Designing a Minibinder Against a Cupin Domain Protein

The target, a cupin domain protein from Gammaproteobacteria: MRAALLAAISLCLLSPLSHAENPLPPAHIASPEHYQVLLENAQVLVLKMVLKPGEADRPHRHGNETVYFQQGGQLTIQEDGGQTIVADVPDGHVMWHGAWQHQVRNSGDREVVAIIVEEKALRDVKRFP

The starting minibinder, 76 residues long: GSIMIKKNKDGFRVFYNDDNDKYIEFEIPKPGKDEDEIIELFKEEFEKNGISPKVIEKMLKILRAAMELFKKEKKQ

Structure prediction before any mutation:
């Protein structure tokens, strides 16, 4: 865990999922046409996601995330190496998910707009007070 | 309310939150069941949790759509 964080390069890591082949990029790097950075600091990354009906992003990773659906809809989510999920959520819905890698498709007939707040790991220092 | 349906190898896991923060989670084991049986089990679980027939009809439409999407995703 801490060694993973130490690889700060580490940057991408270092989540449990980063031990696969190669860690997937963050959402806004993988699909800049669908994800806009609203805020980034040492504690959080805040993204705005927009998917029109039928659109899909590219496979990507998230840290622990809180998601607010400004405009809801139906999403089909393919977890990397895992389950297929269909979520149908109303406007204003809030959900939380631990760090994961996936691909998201808008499988409904409405534009989906979400605000995503990803938690960042605290900077790991080499001493333990 | 919101609904999330996860497909796994042994069936579906369903997560439902109504507008009043009531939460329902259950599994529908699929082996040996056709779609009508899956629909009846889904309906039965919602009824046991006091969900109105009107909401159940809406959620059944979503379940049917999800089952079609799972078939399409498998083929790709």
């Amino acid at each position: 865990m801490r060694a993973a964080l130490l690889a700060a390069i580490s940057l991408c890591l270092l989540s449990p999922l980063s031990h696969a082949e190669n860690p997937l990029p963050p959402a806004h790097i993988a699909s800049p046409e669908h994800y806009q950075v609203l805020l980034e600091n040492a504690q959080v990354l805040v993204l705005k996601m927009v998917l029109k009906p039928g659109e899909a992003d590219r496979p990507h990773r998230h840290g622990n995330e809180t998601v607010y659906f400004q405009q809801g809809g139906q999403l089909t989510i393919q977890e990397d190496g895992g389950q297929t999920i269909v979520a149908d959520v109303p406007d204003g819905h809030v959900m939380w998910h631990g760090a994961w890698q996936h691909q998201v498709r808008n499988s409904g007939d409405r534009e989906v707009v979400a605000i995503i707040v990803e938690e960042k790991a605290l900077r790991d220092v080499k001493r333990f007070p | 309310g919101s609904i999330m349906i996860k497909k796994n190898k042994d069936g579906f896991r369903v997560f439902y939150n109504d507008d009043n923060d009531k939460y329902i989670e259950f599994e529908i084991p699929k082996p040996g069941k056709d779609e009508d049986e899956i629909i009846e089990l889904f309906k039965e679980e919602f009824e046991k949790n006091g969900i109105s027939p009107k909401v159940i009809e809406k959620m059944l439409k979503i379940l049917r759509a999800a089952m079609e999407l799972f078939k399409k995703e498998k083929k790709q």

The site centres on an exposed target strand. The binder's first strand pairs with it, Ile3, Ile5 and Lys7 making backbone hydrogen bonds to target Asp88, Val86 and Thr84, while its second helix rests alongside. Every residue named here with a number of 74 or above is the target's; the rest are the binder's.

All structures and binding changes are computed predictions, unconfirmed by experiment. Each candidate is made from, and compared with, the best design so far, called the reference.

1. Problem: Binder Met4 lies against target Ile85 and Ala87, and Glu73 grazes Thr76 and Thr84. Do M4I and E73K disrupt association with the target? Solution: No, predicted association is promoted, and both mutations are kept. Ile4 touches only Ala87, Lys73 grazes Gln78 and Thr84, and Ser2 leaves His93. Isoleucine's preference for strands may help, but neither mutation is tested alone.

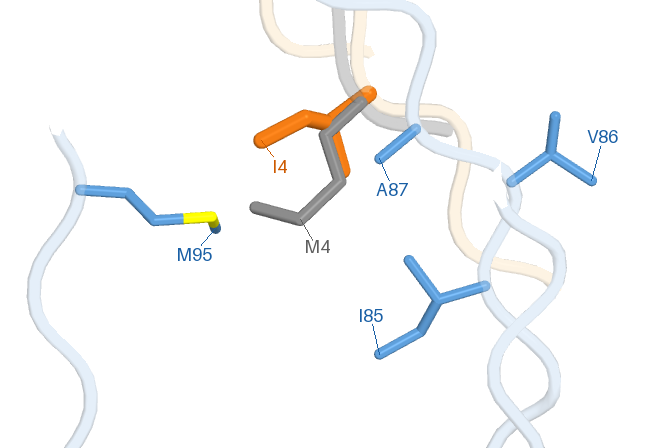
M4I beside target Ile85, Val86 and Ala87, with the old side chain gray, the new one orange and target residues blue. The close-ups each come from a single predicted structure, whose polar contacts are dashed; the text follows the consensus of the predictions, so the two can differ.

2. Problem: Binder Lys7 pairs with target Thr84. True or false: K7Q changes binding very little. Solution: True, as modelled, so the reference stands. Gln7 keeps the same hydrogen bond, presumably because it involves only backbone atoms.

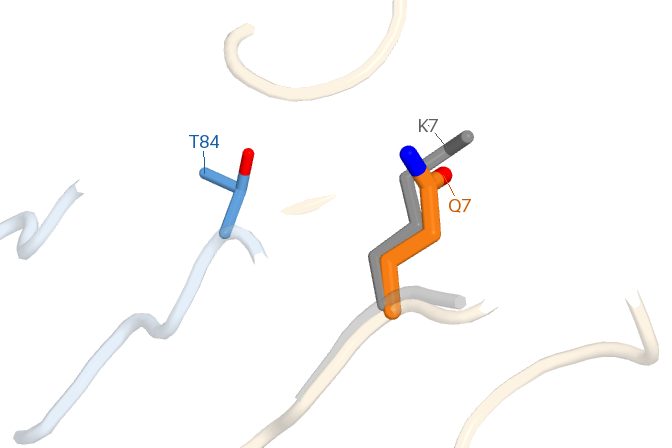
K7Q beside target Thr84.

3. Problem: In the reference, Ser2 touches target Val89, Lys7 pairs with Thr84, and Leu69 meets Ser107. Explain briefly how S2V, K7Q and L69V change binding. Solution: They boost predicted binding and are carried forward. The binder shifts: Val2 reaches Val89, Pro90 and His93, Gln7 adds a hydrogen bond to Gln83, and Val69 meets Val86. Valine plausibly suits the largely nonpolar patch around Pro90 better than serine, though its share is unknown.

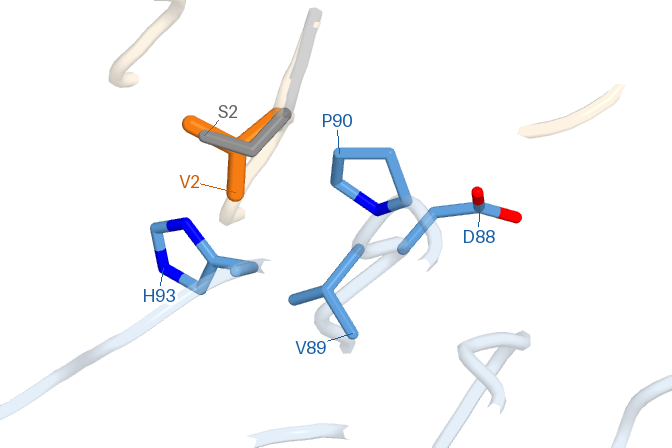
S2V beside target Val89, Pro90 and His93.

4. Problem: Binder Val2 covers that patch, while Ile3 bonds to target Asp88 and Gln7 to Gln83 and Thr84. Is the V2L, I3Q, Q7N candidate an improvement? Solution: No, a large predicted regression. No reliable bound arrangement emerges. Losing two beta-branched residues, whose side chains fork near the backbone and favor strands, may undermine the pairing.

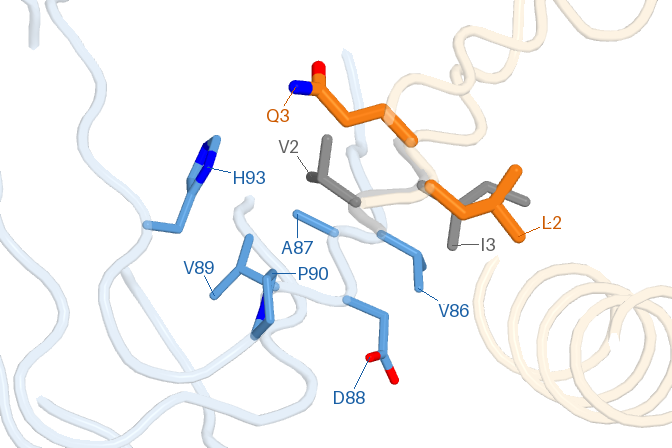
V2L and I3Q laid onto the reference pose, near target Asp88, Val89, Pro90 and His93.

5. Problem: Binder Ile5 pairs with target Val86, while Ile62 and Val69 in the helix touch Asp88 and Val86. Describe the change in predicted affinity from I5M, I62L and V69L. Solution: It falls steeply, and the reference stays. The binder's placement is too uncertain for contacts to explain why. All three positions remain hydrophobic, so shape may matter.

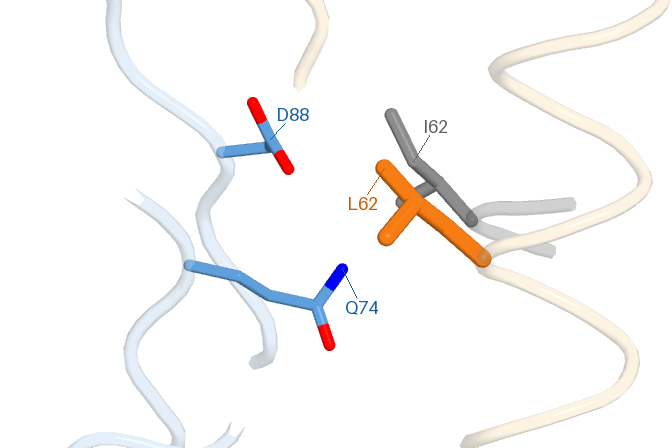
I62L laid onto the reference pose, near target Gln74 and Asp88.

6. Problem: Binder Val2 sits on the Pro90 patch, Ile3 pairs with Asp88, and Phe70 covers Thr84 and Val86. Do V2Y, I3N and F70V disrupt association? Solution: Yes, predicted association is severely disrupted, and the candidate is dropped. No dependable pose is found. Tyrosine's bulk, asparagine's poor fit to strands or the lost phenylalanine ring could each contribute.

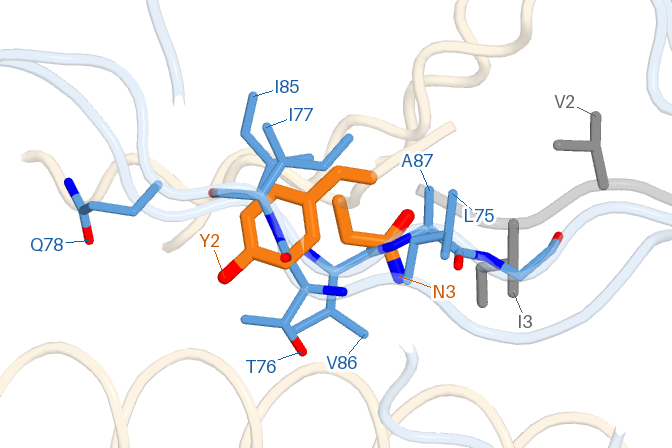
V2Y and I3N laid onto the reference pose, with target Ile85, Val86, Ala87 and Asp88.

7. Problem: Binder Val2 contacts target Val89, Pro90 and His93. True or false: V2L alone changes binding very little. Solution: False; computed binding deteriorates sharply, so valine stays. Leu2 touches the same residues, but Ile4 loses Ala87. The longer side chain may pry the strand away, which could also account for much of candidate 4's decline.

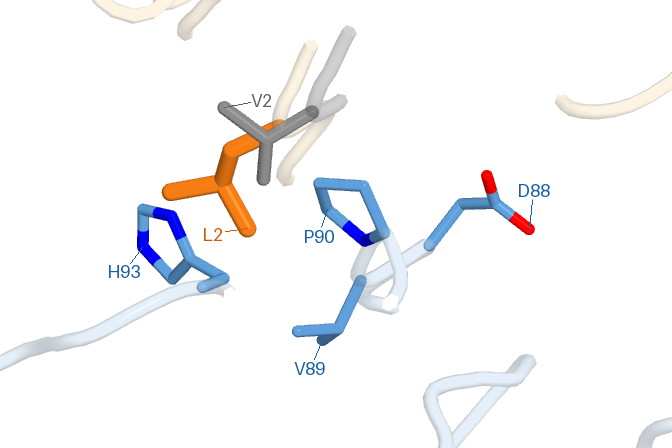
V2L beside target Val89, Pro90 and His93.

8. Problem: Binder Ile3 pairs with target Asp88, and Ala65 just brushes Gln74. Explain how I3M and A65I change binding. Solution: They greatly erode predicted binding, and the reference is unchanged. Met3 keeps the backbone bond and Ile65 settles against Gln74, so the contacts do not explain the loss.

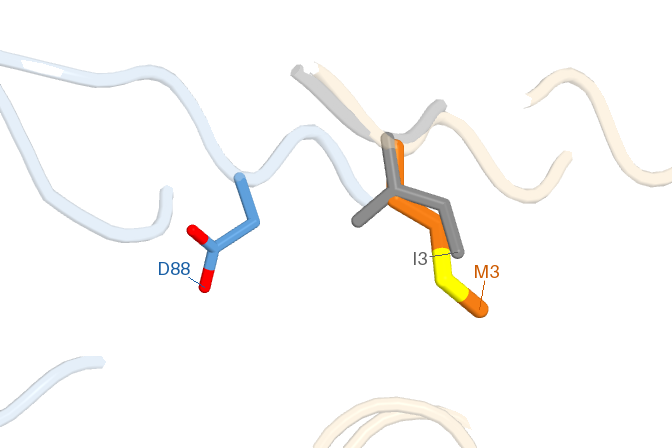
I3M beside target Asp88.

9. Problem: Binder Ile62 touches target Asp88, while Lys22 and Lys71 make no lasting target contact. Does the K22R, I62M, K71E candidate improve binding? Solution: Yes, a predicted improvement, and it becomes the reference. The binder repositions, with Met62 spanning Gln74, Val86, Ala87 and Asp88, and Lys58 forming a salt bridge to Asp88. Val69 moves from Val86 to Thr84, and Ala66 and Phe70 also leave Val86. Flexible methionine may fit across the strand better, but the other mutations could contribute.

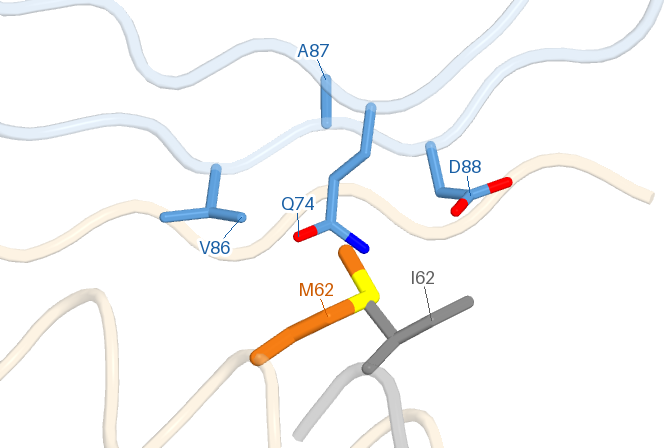
I62M beside target Gln74, Val86, Ala87 and Asp88.

10. Problem: Binder Ile4 rests on target Ala87, and Phe70 on Thr84. Describe how predicted affinity responds to I4K and F70I. Solution: It falls a long way, and neither is kept. Lys4 still touches Ala87, but Ile70 loses steady contact, Val69 leaves Thr76 and Thr84, and Lys73 leaves Gln78. The helix end seems to lift off, and a charge beside nonpolar Ala87 may add a cost.

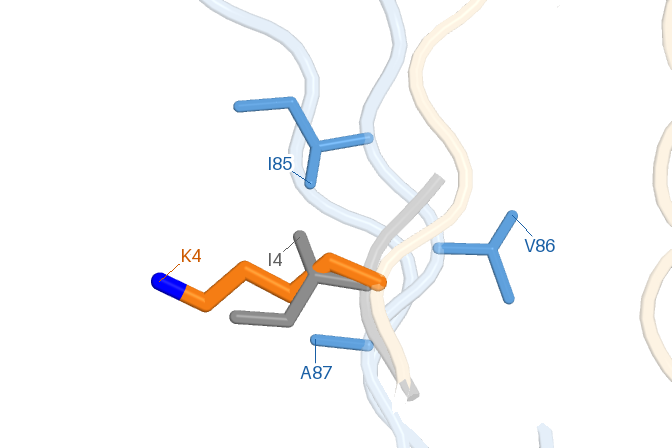
I4K beside target Ile85, Val86 and Ala87.

11. Problem: Binder Ala65 now has no consistent target contact. Does A65I disrupt association? Solution: No, modelled association is promoted, and the mutation joins the reference. Ile65 reaches target Val86, probably filling a hydrophobic gap. This casts suspicion on I3M in candidate 8, although there Ile65 met Gln74 in a different background.

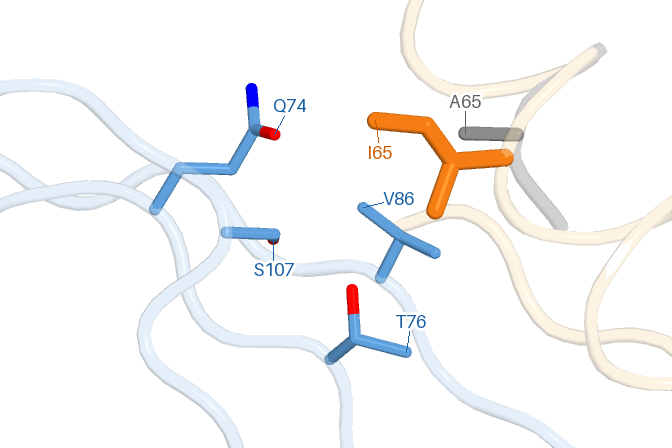
A65I beside target Gln74, Thr76, Val86 and Ser107.

12. Problem: Binder Val2 touches target Pro90 and His93, Ile3 pairs with Asp88, and Met62 covers Val86 through Asp88. True or false: V2N, I3H and M62V change binding very little. Solution: False; expected binding deteriorates greatly, and the reference holds. The binder cannot be placed with confidence. A more polar strand and a shorter reach at position 62 are both possible causes.

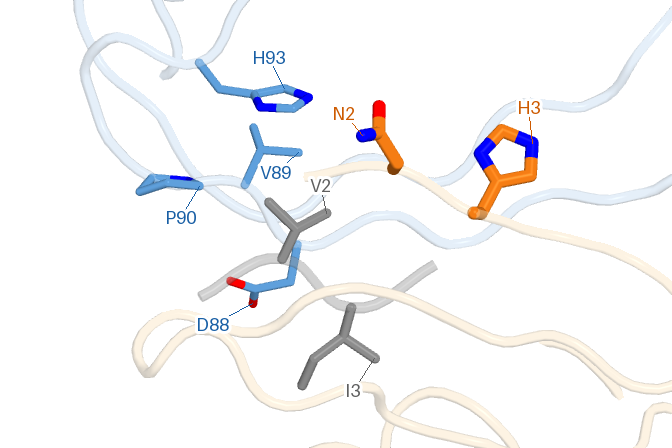
I3H and V2N laid onto the reference pose, near target Asp88, Pro90 and His93.

13. Problem: Binder Gln7 pairs with target Thr84, and Met62 lies across Val86 through Asp88. Explain how Q7L and M62L change binding. Solution: They erode predicted binding heavily and are discarded. Both leucines keep the old contacts, Leu7 adding packing against Thr84 and Leu62 against Gln74. Lys73 gains a hydrogen bond to Gln78, but Asn8 leaves Gln83 and Phe70 leaves Thr84. Those losses may outweigh the gains.

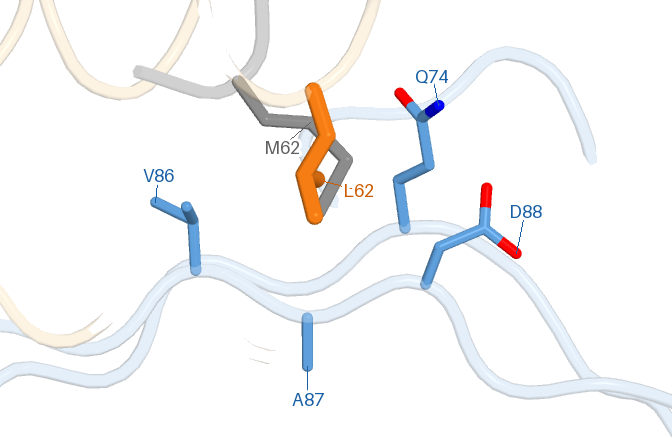
M62L beside target Gln74, Val86, Ala87 and Asp88.

14. Problem: Binder Ile5 pairs with target Val86. Is I5Y an improvement? Solution: No, a major computed regression, so isoleucine remains. The backbone bond survives and Ala66 gains Val86, but Ile65 loses Val86 and Val69 loses Thr84. The bulky ring probably displaces the helix.

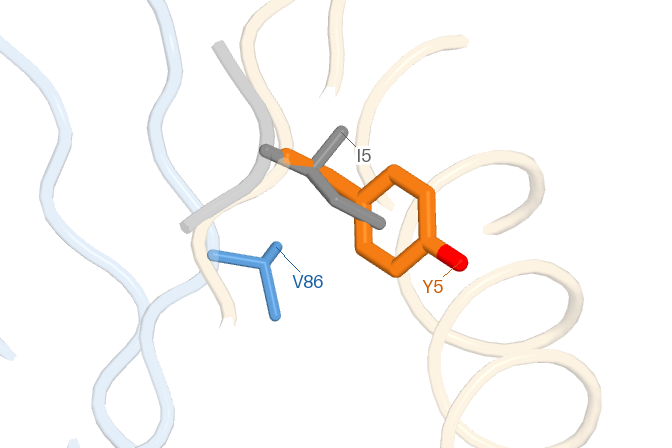
I5Y beside target Val86.

15. Problem: Binder Phe70 leans on target Thr84. Describe the change in predicted affinity from F70L. Solution: It falls, and phenylalanine is retained. Leu70 makes no stable target contact, and Val69 loses Thr76. As with isoleucine in candidate 10, a smaller side chain seems to lack the ring's reach.

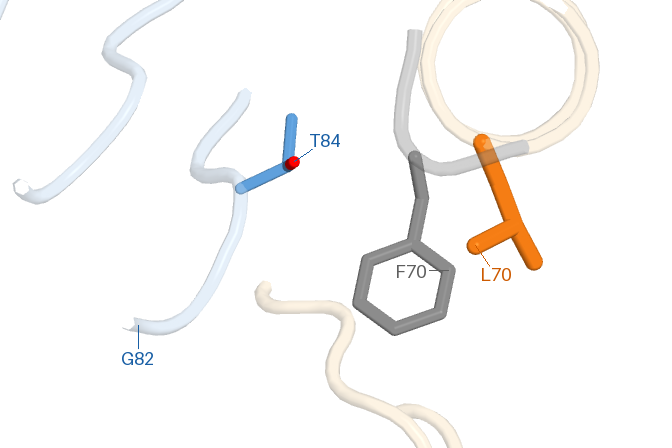
F70L beside target Gly82 and Thr84.

16. Problem: Binder Ile3 and Gln7 pair with target Asp88 and Thr84, and Lys58 forms a salt bridge with Asp88. Do I3N, Q7H and K58N disrupt association? Solution: Yes, predicted association is badly disrupted, and none is adopted. Both backbone bonds persist, but the binder shifts, Asn58 loses hold of the target and Phe70 leaves Thr84. The missing salt bridge is a likely contributor, though its effect is not isolated.

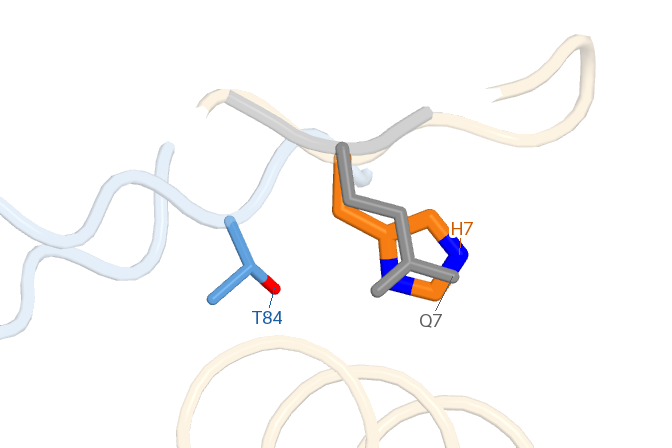
Q7H beside target Thr84.

The best design is candidate 11, predicted to bind far better than the start, with a confidently modelled interface. It carries S2V, M4I, K7Q, K22R, I62M, A65I, L69V, K71E and E73K.

Its sequence: GVIIIKQNKDGFRVFYNDDNDRYIEFEIPKPGKDEDEIIELFKEEFEKNGISPKVIEKMLKMLRIAMEVFEKKKKQ

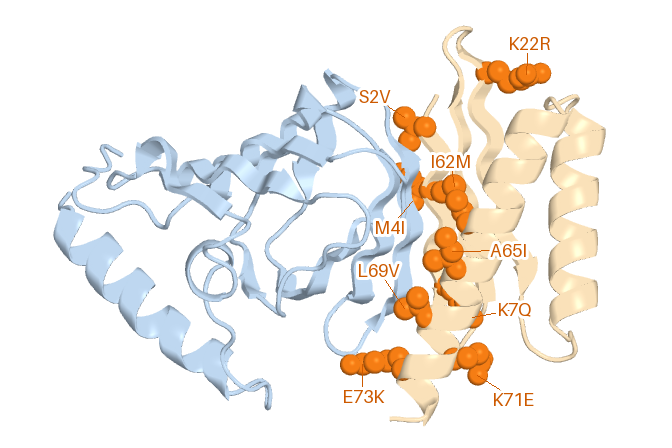
The final complex, with the target pale blue, the binder pale orange and side chains that differ from the start as orange spheres.

The predictions favor a binder strand whose positions 3, 5 and 7 pair with target Asp88, Val86 and Thr84. They prefer beta-branched hydrophobic residues along it: Val2 against Pro90 and His93, Ile4 against Ala87, and isoleucine at 3 and 5, although position 3 is never changed alone. Position 7 accepts lysine or glutamine.

From the helix, they favor a positive Lys58 beside target Asp88, flexible Met62 across Val86 through Asp88, hydrophobic Ile65 on Val86, compact Val69 on Thr76 and Thr84, and aromatic Phe70 on Thr84. Single mutations support Val2, Ile5, Ile65 and Phe70 most directly.

The predictions disfavor leucine at 2, tyrosine at 5 and smaller side chains at 70, and less certainly polar replacements at 2 through 4 or loss of the salt bridge. Several candidates keep their backbone bonds yet lose much predicted affinity, so strand and helix apparently need to fit the target together.